# Nanobody mutations against the NTR domain of mouse secreted frizzled-related protein 5

Target sequence: CAQCEMEHSADGLMEQMCSSDFVVKMRIKEIKIDNGDRKLIGAQKKKKLLKAGPLKRKDTKKLVLHMKNGASCPCPQLDNLTGSFLVMGRKVEGQLLLTAVYRWDKKNKEMKFAVKFMFSYPC

Starting nanobody, numbered sequentially along the chain: QVQLQESGGGLVQAGGSLRLSCAASGRTISDFDAGWYRQAPGKEREFVATIDSGGETAYADSVKGRFTISRDNAKNTVYLQMNSLKPEDTAVYYCAAIKLVESDDGDYFVGATVYWGQGTQVTVSS

This is the structural model for those sequences.
């Protein structure tokens, strides 16, 4: 299962961001279930590529991330899709796999610091 | 445009204390975020501590409770007080001044300009 914990430290977030191929701040339009997997379908607007990895700007227009066996992976943060999310993933054989998802909270200093870390010291 | 010079490193016994200073010149950095990073031999540079322009701080888990970052904007200087030092703290310590660029709606950062110092050696003997 992808990382979907409610609790996170700056160190933990930085480690997760560094171990992921890409990081995007985006809204999630919907989640679909397909053969036991979940597909996170990103909204068209208000997304920001924080770590590009294998993604180009054009790739962010219609982001779909796959959660293998995601239907059996609890992720309470995704029960309400309002607001923005920090979404991390890997590109494997042309498919974007979700590695972590956290609700974006601009009041969360640990999260803001982890994003600052990516800009000030790349992994 | 900004030059950073670290000082205060040296050799210290385990359990001891050191205070590092980072003097900025060329420009006032009071509206910058600032931070300390370290690099041990054969390892990648890692985060230690940061302080934003409003004085709010964050620390790596490995140093919480032992290290304190502070700034004196009148002296254009950032400090790192290191207490209860361990041999694992041995590294070159780098100061950074960070000017962040926010998104139009202020929800996140879209970029940064980072200035680095040359580093100061801290060696903790057991």
């Amino acid at each position: 299962c992808a990382q979907c914990e409610m609790e996170h430290s700056a160190d933990g977030l930085m480690e997760q961001m560094c171990s992921s191929d890409f990081v995007v701040k985006m809204r999630i339009k919907e989640i679909k279930i397909d053969n036991g997997d979940r597909k996170l379908i990103g909204a068209q607007k208000k997304k920001k590529l924080l770590k590009a990895g294998p993604l180009k700007r054009k790739d962010t227009k219609k982001l779909v991330l796959h959660m293998k066996n995601g239907a059996s992976c609890p992720c309470p943060q995704l029960d309400n899709l309002t607001g923005s999310f920090l979404v991390m993933g890997r590109k494997v054989e042309g498919q974007l796999l979700l590695t972590a998802v956290y609700r974006w909270d601009k009041k969360n200093k640990e999260m803001k610091f982890a994003v600052k870390f990516m800009f000030s010291y790349p992994c | 445009q900004v030059q950073l010079q670290e000082s205060g490193g040296g050799l210290v016994q385990a359990g001891g204390s050191l205070r590092l200073s980072c003097a900025a010149s060329g420009r006032t950095i009071s509206d910058f975020d600032a931070g300390w990073y370290r690099q041990a031999p054969g390892k990648e540079r890692e985060f230690v501590a940061t302080i934003d322009s409003g004085g709010e701080t964050a620390y790596a888990d490995s140093v919480k409770g032992r290290f304190t970052i502070s700034r004196d904007n009148a002296k254009n200087t950032v400090y790192l007080q290191m207490n209860s030092l361990k041999p694992e703290d041995t590294a070159v310590y780098y100061c950074a001044a960070i000017k962040l660029v926010e998104s139009d709606d202020g929800d996140y950062f879209v970029g940064a300009t980072v200035y680095w110092g040359q580093g100061t050696q801290v060696t903790v003997s057991s």

All structures and changes in binding described here were computed, not measured.

## Y108E

Y108E, in CDR3, was predicted to be neutral for binding. Neither the tyrosine nor the glutamate version could be placed reliably on the target, so there were no contacts to compare. The starting nanobody remained the template, the design on which the next mutant was built.

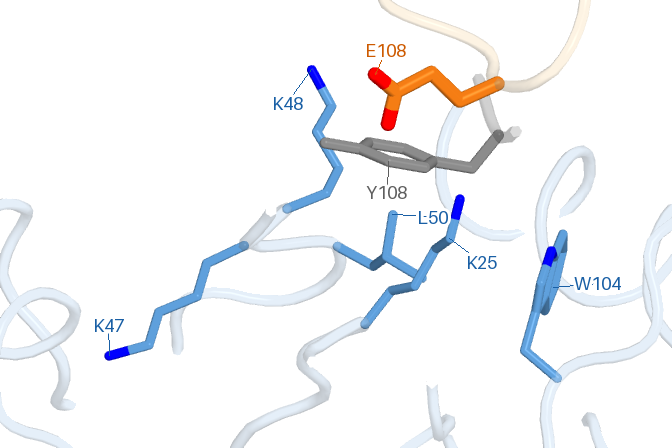
Y108E near target K47, K48 and L50, with the old side chain in gray, the new one in orange and target residues in blue. Here and below, any dashes link polar atoms that lie close in one sampled model; the text counts only contacts that most of the models share.

## A58Y

Next to the template, the CDR2 mutant A58Y was predicted to bind about equally well. Adding a large aromatic side chain left the binding mode unresolved, and the mutation was not kept.

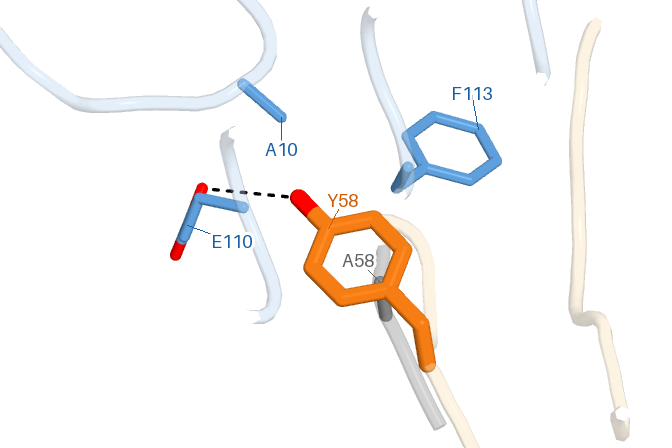
A58Y with target A10, E110 and F113.

## A34M, I98S and V110E

Together, A34M in CDR1 and I98S and V110E in CDR3 did not appreciably alter predicted binding. With one side chain lengthened and two hydrophobic ones made polar, the nanobody still had no well-defined position. None of the three was kept.

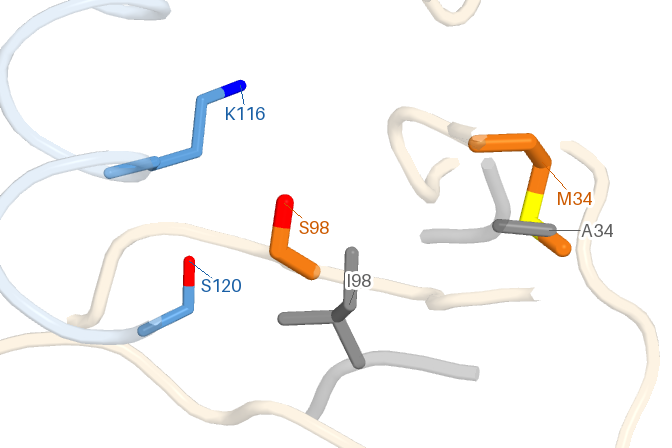
I98S and A34M with target K116 and S120.

## G111L

The modelled grip of the CDR3 mutant G111L was probably looser than the template's. Replacing glycine may have restricted the loop's shape, but neither version gave dependable contacts to support that idea. G111 was retained.

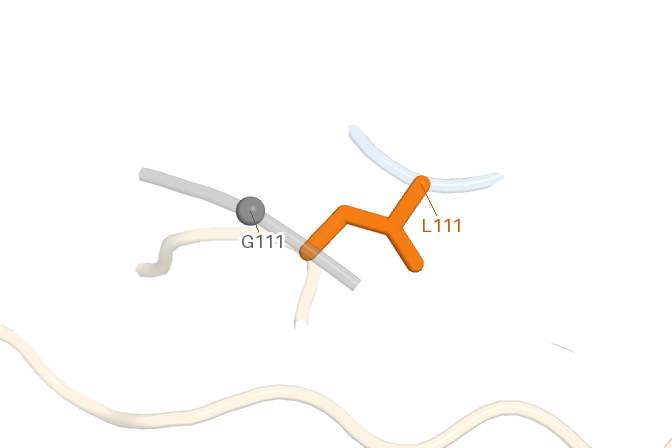
G111L, with the old binder laid onto the new pose and no target residue close enough to draw.

## T50A

T50A, in CDR2, greatly strengthened predicted binding. The nanobody now took up a defined position, with A50 against F113 and F117 on a target helix.

These phenylalanines lie about one helical turn apart and form a hydrophobic patch. Alanine's methyl group plausibly fitted where the branched, hydroxyl-bearing threonine was too bulky or too polar. This mutant became the template.

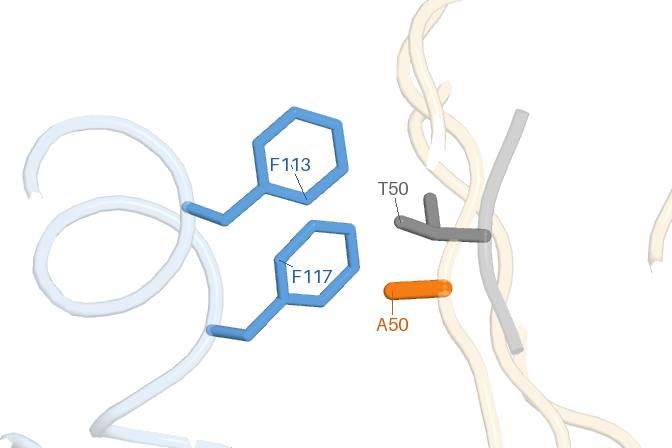
T50A with target F113 and F117.

## D52W

The predicted effect of D52W, in CDR2, was highly unfavorable. D52 had rested against target F113 and K116 and formed a salt bridge with the lysine. With tryptophan, the defined binding mode disappeared. The indole may have been too large for this spot beside the helix, and losing the charge may have contributed. D52 stayed.

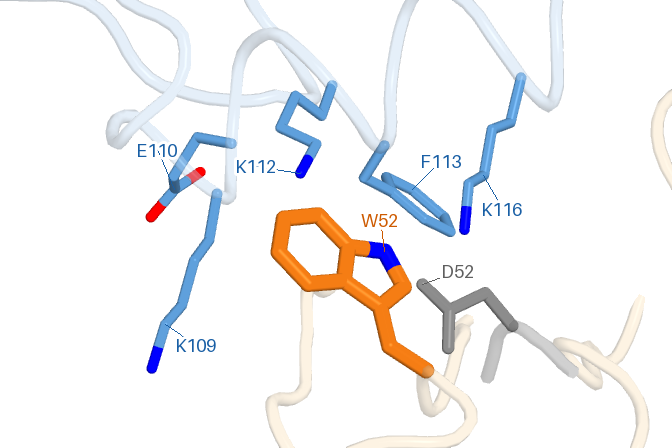
D52W with target K112, F113 and K116.

## I98V

Compared with the template, the CDR3 mutant I98V was predicted to bind slightly better. I98 had contacted target F117 and S120. Valine kept only the F117 contact, while binder V114 came to rest on S120. Trimming one carbon may have let the loop settle more comfortably on the helix. I98V joined T50A in the template.

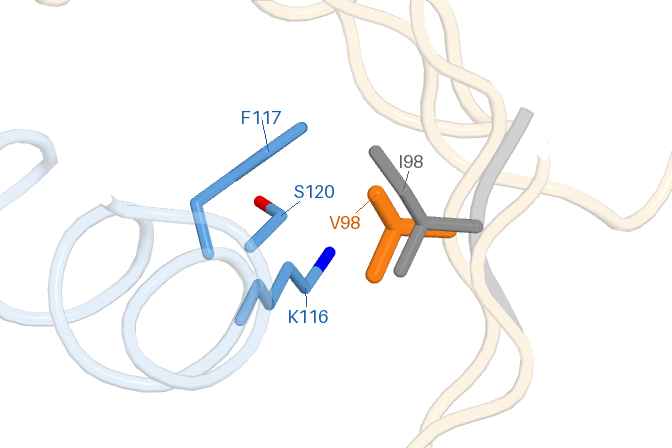
I98V with target K116, F117 and S120.

## D107G

In this binder, the CDR3 mutation D107G made little difference to computed binding. D107 had formed a salt bridge with target R57 and a main-chain hydrogen bond with target L49, whereas glycine only grazed K48 and L49.

Binder E102 also lost its salt bridge with target K48, and binder F109 its contact with target F119. New hydrogen bonds, from the binder's G106 backbone to K48 and from its Y108 to R57, may have compensated. The template was unchanged.

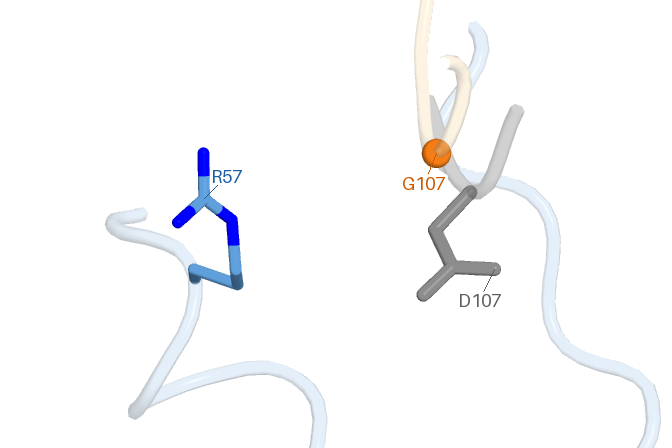
D107G with target R57.

## E56Q

The CDR2 mutant E56Q had a looser predicted grip than the template. Both side chains lay against target F113, so that contact did not explain the drop. A negative charge may simply suit this lysine-rich helix better than a neutral amide does.

CDR3 contacts shifted too. Binder G106 and Y108 gained hydrogen bonds to target K48 and R57, but binder L100, D105 and D107 lost interactions with target K116, R57 and L49, respectively. E56 was retained.

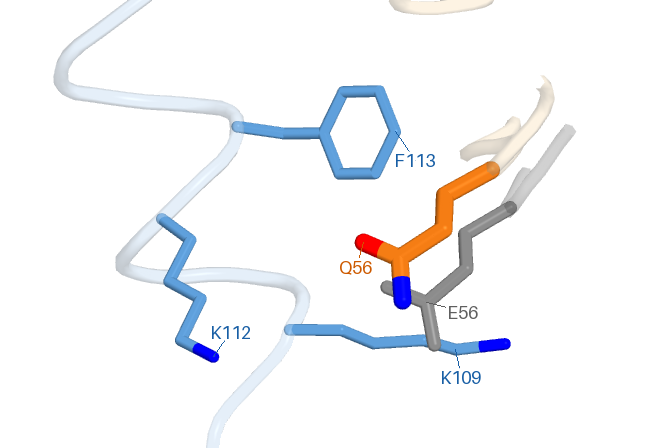
E56Q with target K109, K112 and F113.

## Y108D

Y108D, in CDR3, weakened predicted binding. The tyrosine had leaned on L49 in a target strand, and the aspartate instead hydrogen-bonded to that residue's backbone.

Binder A60 and D61 picked up contacts around target D11, while binder Y37, D52 and D105 lost contacts with target P122, K116 and R57, respectively. The short aspartate may have made its bond at the cost of a poorer fit elsewhere. It was not carried forward.

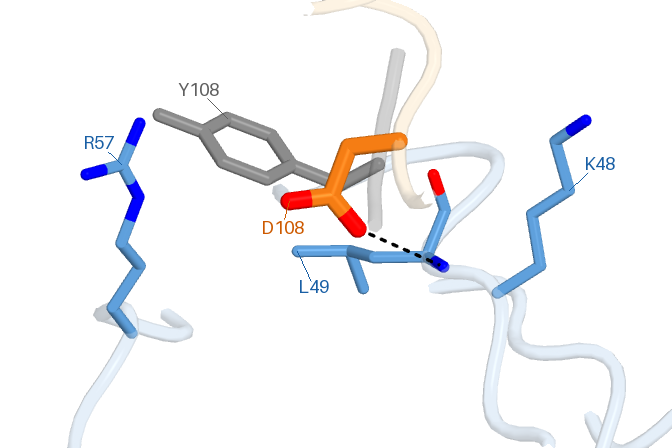
Y108D with target K48, L49 and R57.

## A34L

A34L, in CDR1, was computed to be neutral for binding. Alanine and leucine both only brushed target F117, suggesting that the added bulk found little to engage. Target R57 exchanged its salt bridges with binder D105 and D107 for a hydrogen bond with binder Y108. The template kept A34.

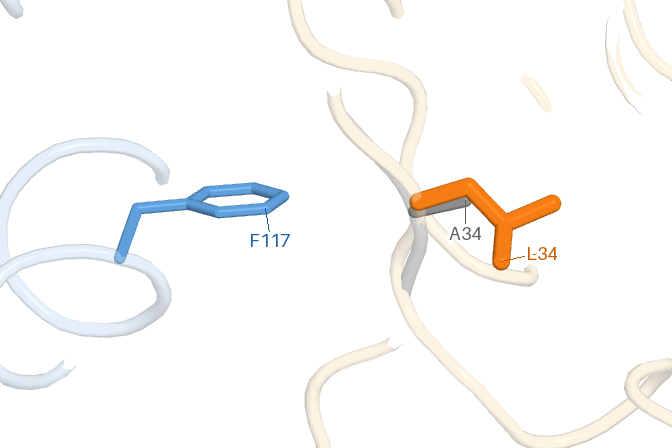
A34L with target F117.

## D105G

The CDR3 mutant D105G was predicted to bind about as well as the template. D105 had formed a salt bridge with target R57, and glycine made no lasting contact. Binder D107 lost its bridge to R57 as well, which suggested that these charge pairs contributed little.

Elsewhere, binder L100 gained a contact with target V115, while binder Y37 and F47 drew back from target S120 and M14. The mutation was not kept.

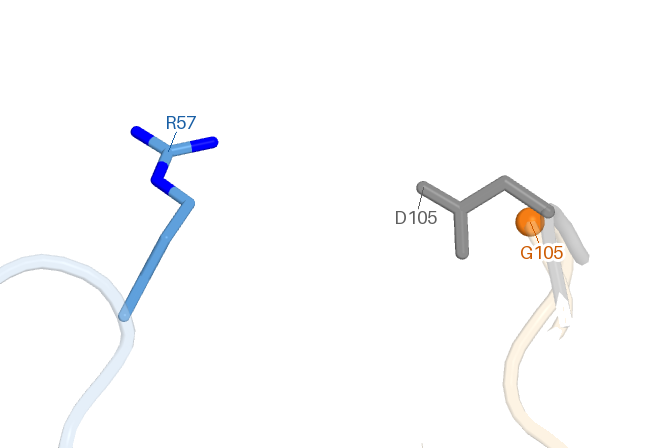
D105G with target R57.

## D52F, L100W and Y108I

Combining D52F in CDR2 with L100W and Y108I in CDR3 sharply reduced predicted binding. In the template, D52 had engaged target F113 and K116, L100 had touched target K116 and F119, and Y108 had met target L49. The mutant could no longer be placed reliably.

Crowding at position 52 would be consistent with D52W, but the three effects could not be separated. None of the mutations was kept.

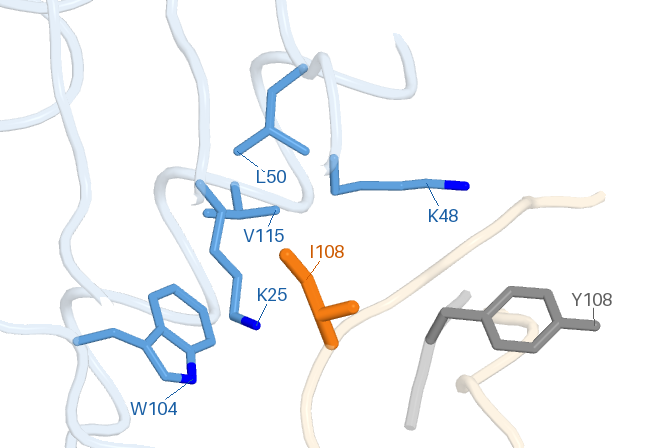
Y108I with target K48, L50 and V115, with the old binder laid onto the new pose.

## A58L, G106D and Y108E

With A58L in CDR2 and G106D and Y108E in CDR3, the modelled grip was tighter than before. L58 kept alanine's contact with target F113 and also reached K109. G106 had only skimmed target K48, whereas D106 lay against K45. In place of tyrosine's packing against target L49, E108 made main-chain hydrogen bonds with K47 and L49, and lay along K48 in a salt bridge.

Binder E56 gained a contact with target K109, and binder F109 with target L49 and A52. Binder F47 parted from target M14, and the salt bridges from binder D52 and D105 to target K116 and R57 were lost.

Glutamate's longer reach may have suited K48 better than the aspartate of Y108D did. However, Y108E had been tried alone only before there was a defined binding mode, so no single mutation could be credited. All three were kept.

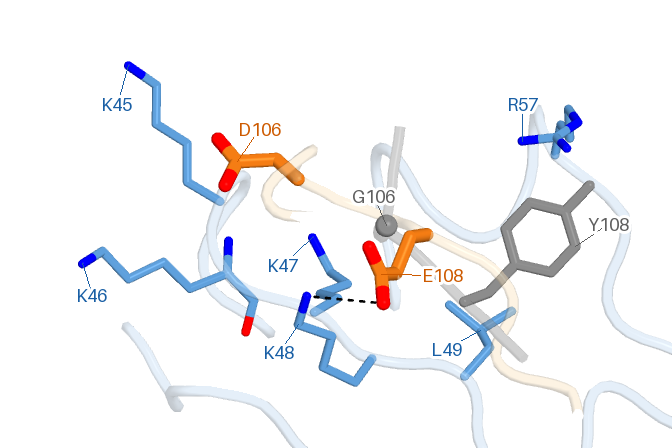
Y108E and G106D with target K45, K47, K48 and L49.

## T50A, A58L, I98V, G106D and Y108E together

The best design carried these five mutations. It was predicted to bind far better than the starting nanobody, with moderate confidence in the modelled interface.

Final sequence: QVQLQESGGGLVQAGGSLRLSCAASGRTISDFDAGWYRQAPGKEREFVAAIDSGGETLYADSVKGRFTISRDNAKNTVYLQMNSLKPEDTAVYYCAAVKLVESDDDDEFVGATVYWGQGTQVTVSS

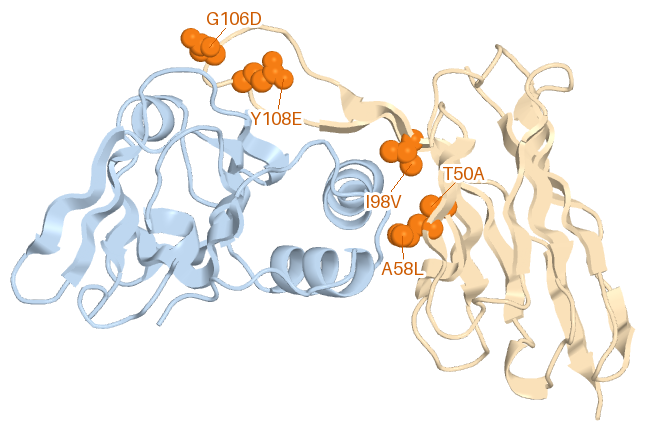
The whole final complex, with the target in pale blue, the binder in pale orange and side chains that differ from the start as orange spheres.

## What the target wants from a binder

The predictions favored a close hydrophobic fit on the target helix bearing F113 and F117. The clearest gain came from a small side chain, alanine, at binder position 50. Valine was slightly preferred to isoleucine at 98, and leucine at 58 was part of a favorable combination. Binder L100, V110, A112 and V114 covered target F119, while framework Y37, R45, F47 and W116 met the target stretch from S120 to P122.

Around this core, the predictions favored acidic residues facing lysines. In the final model, binder D33, E56, D107 and E108 paired with target K116, K112, K47 and K48, respectively. The CDR3 backbone at 107, 108 and 110 also hydrogen-bonded along the target's K47 to L49 segment. Salt bridges to target R57 appeared dispensable.

The predictions argued against threonine at binder position 50, a bulky aromatic in place of D52, neutral glutamine at 56 and aspartate at 108. Leucine at 111 was probably also unfavorable, though it was tried only before the binding mode was defined.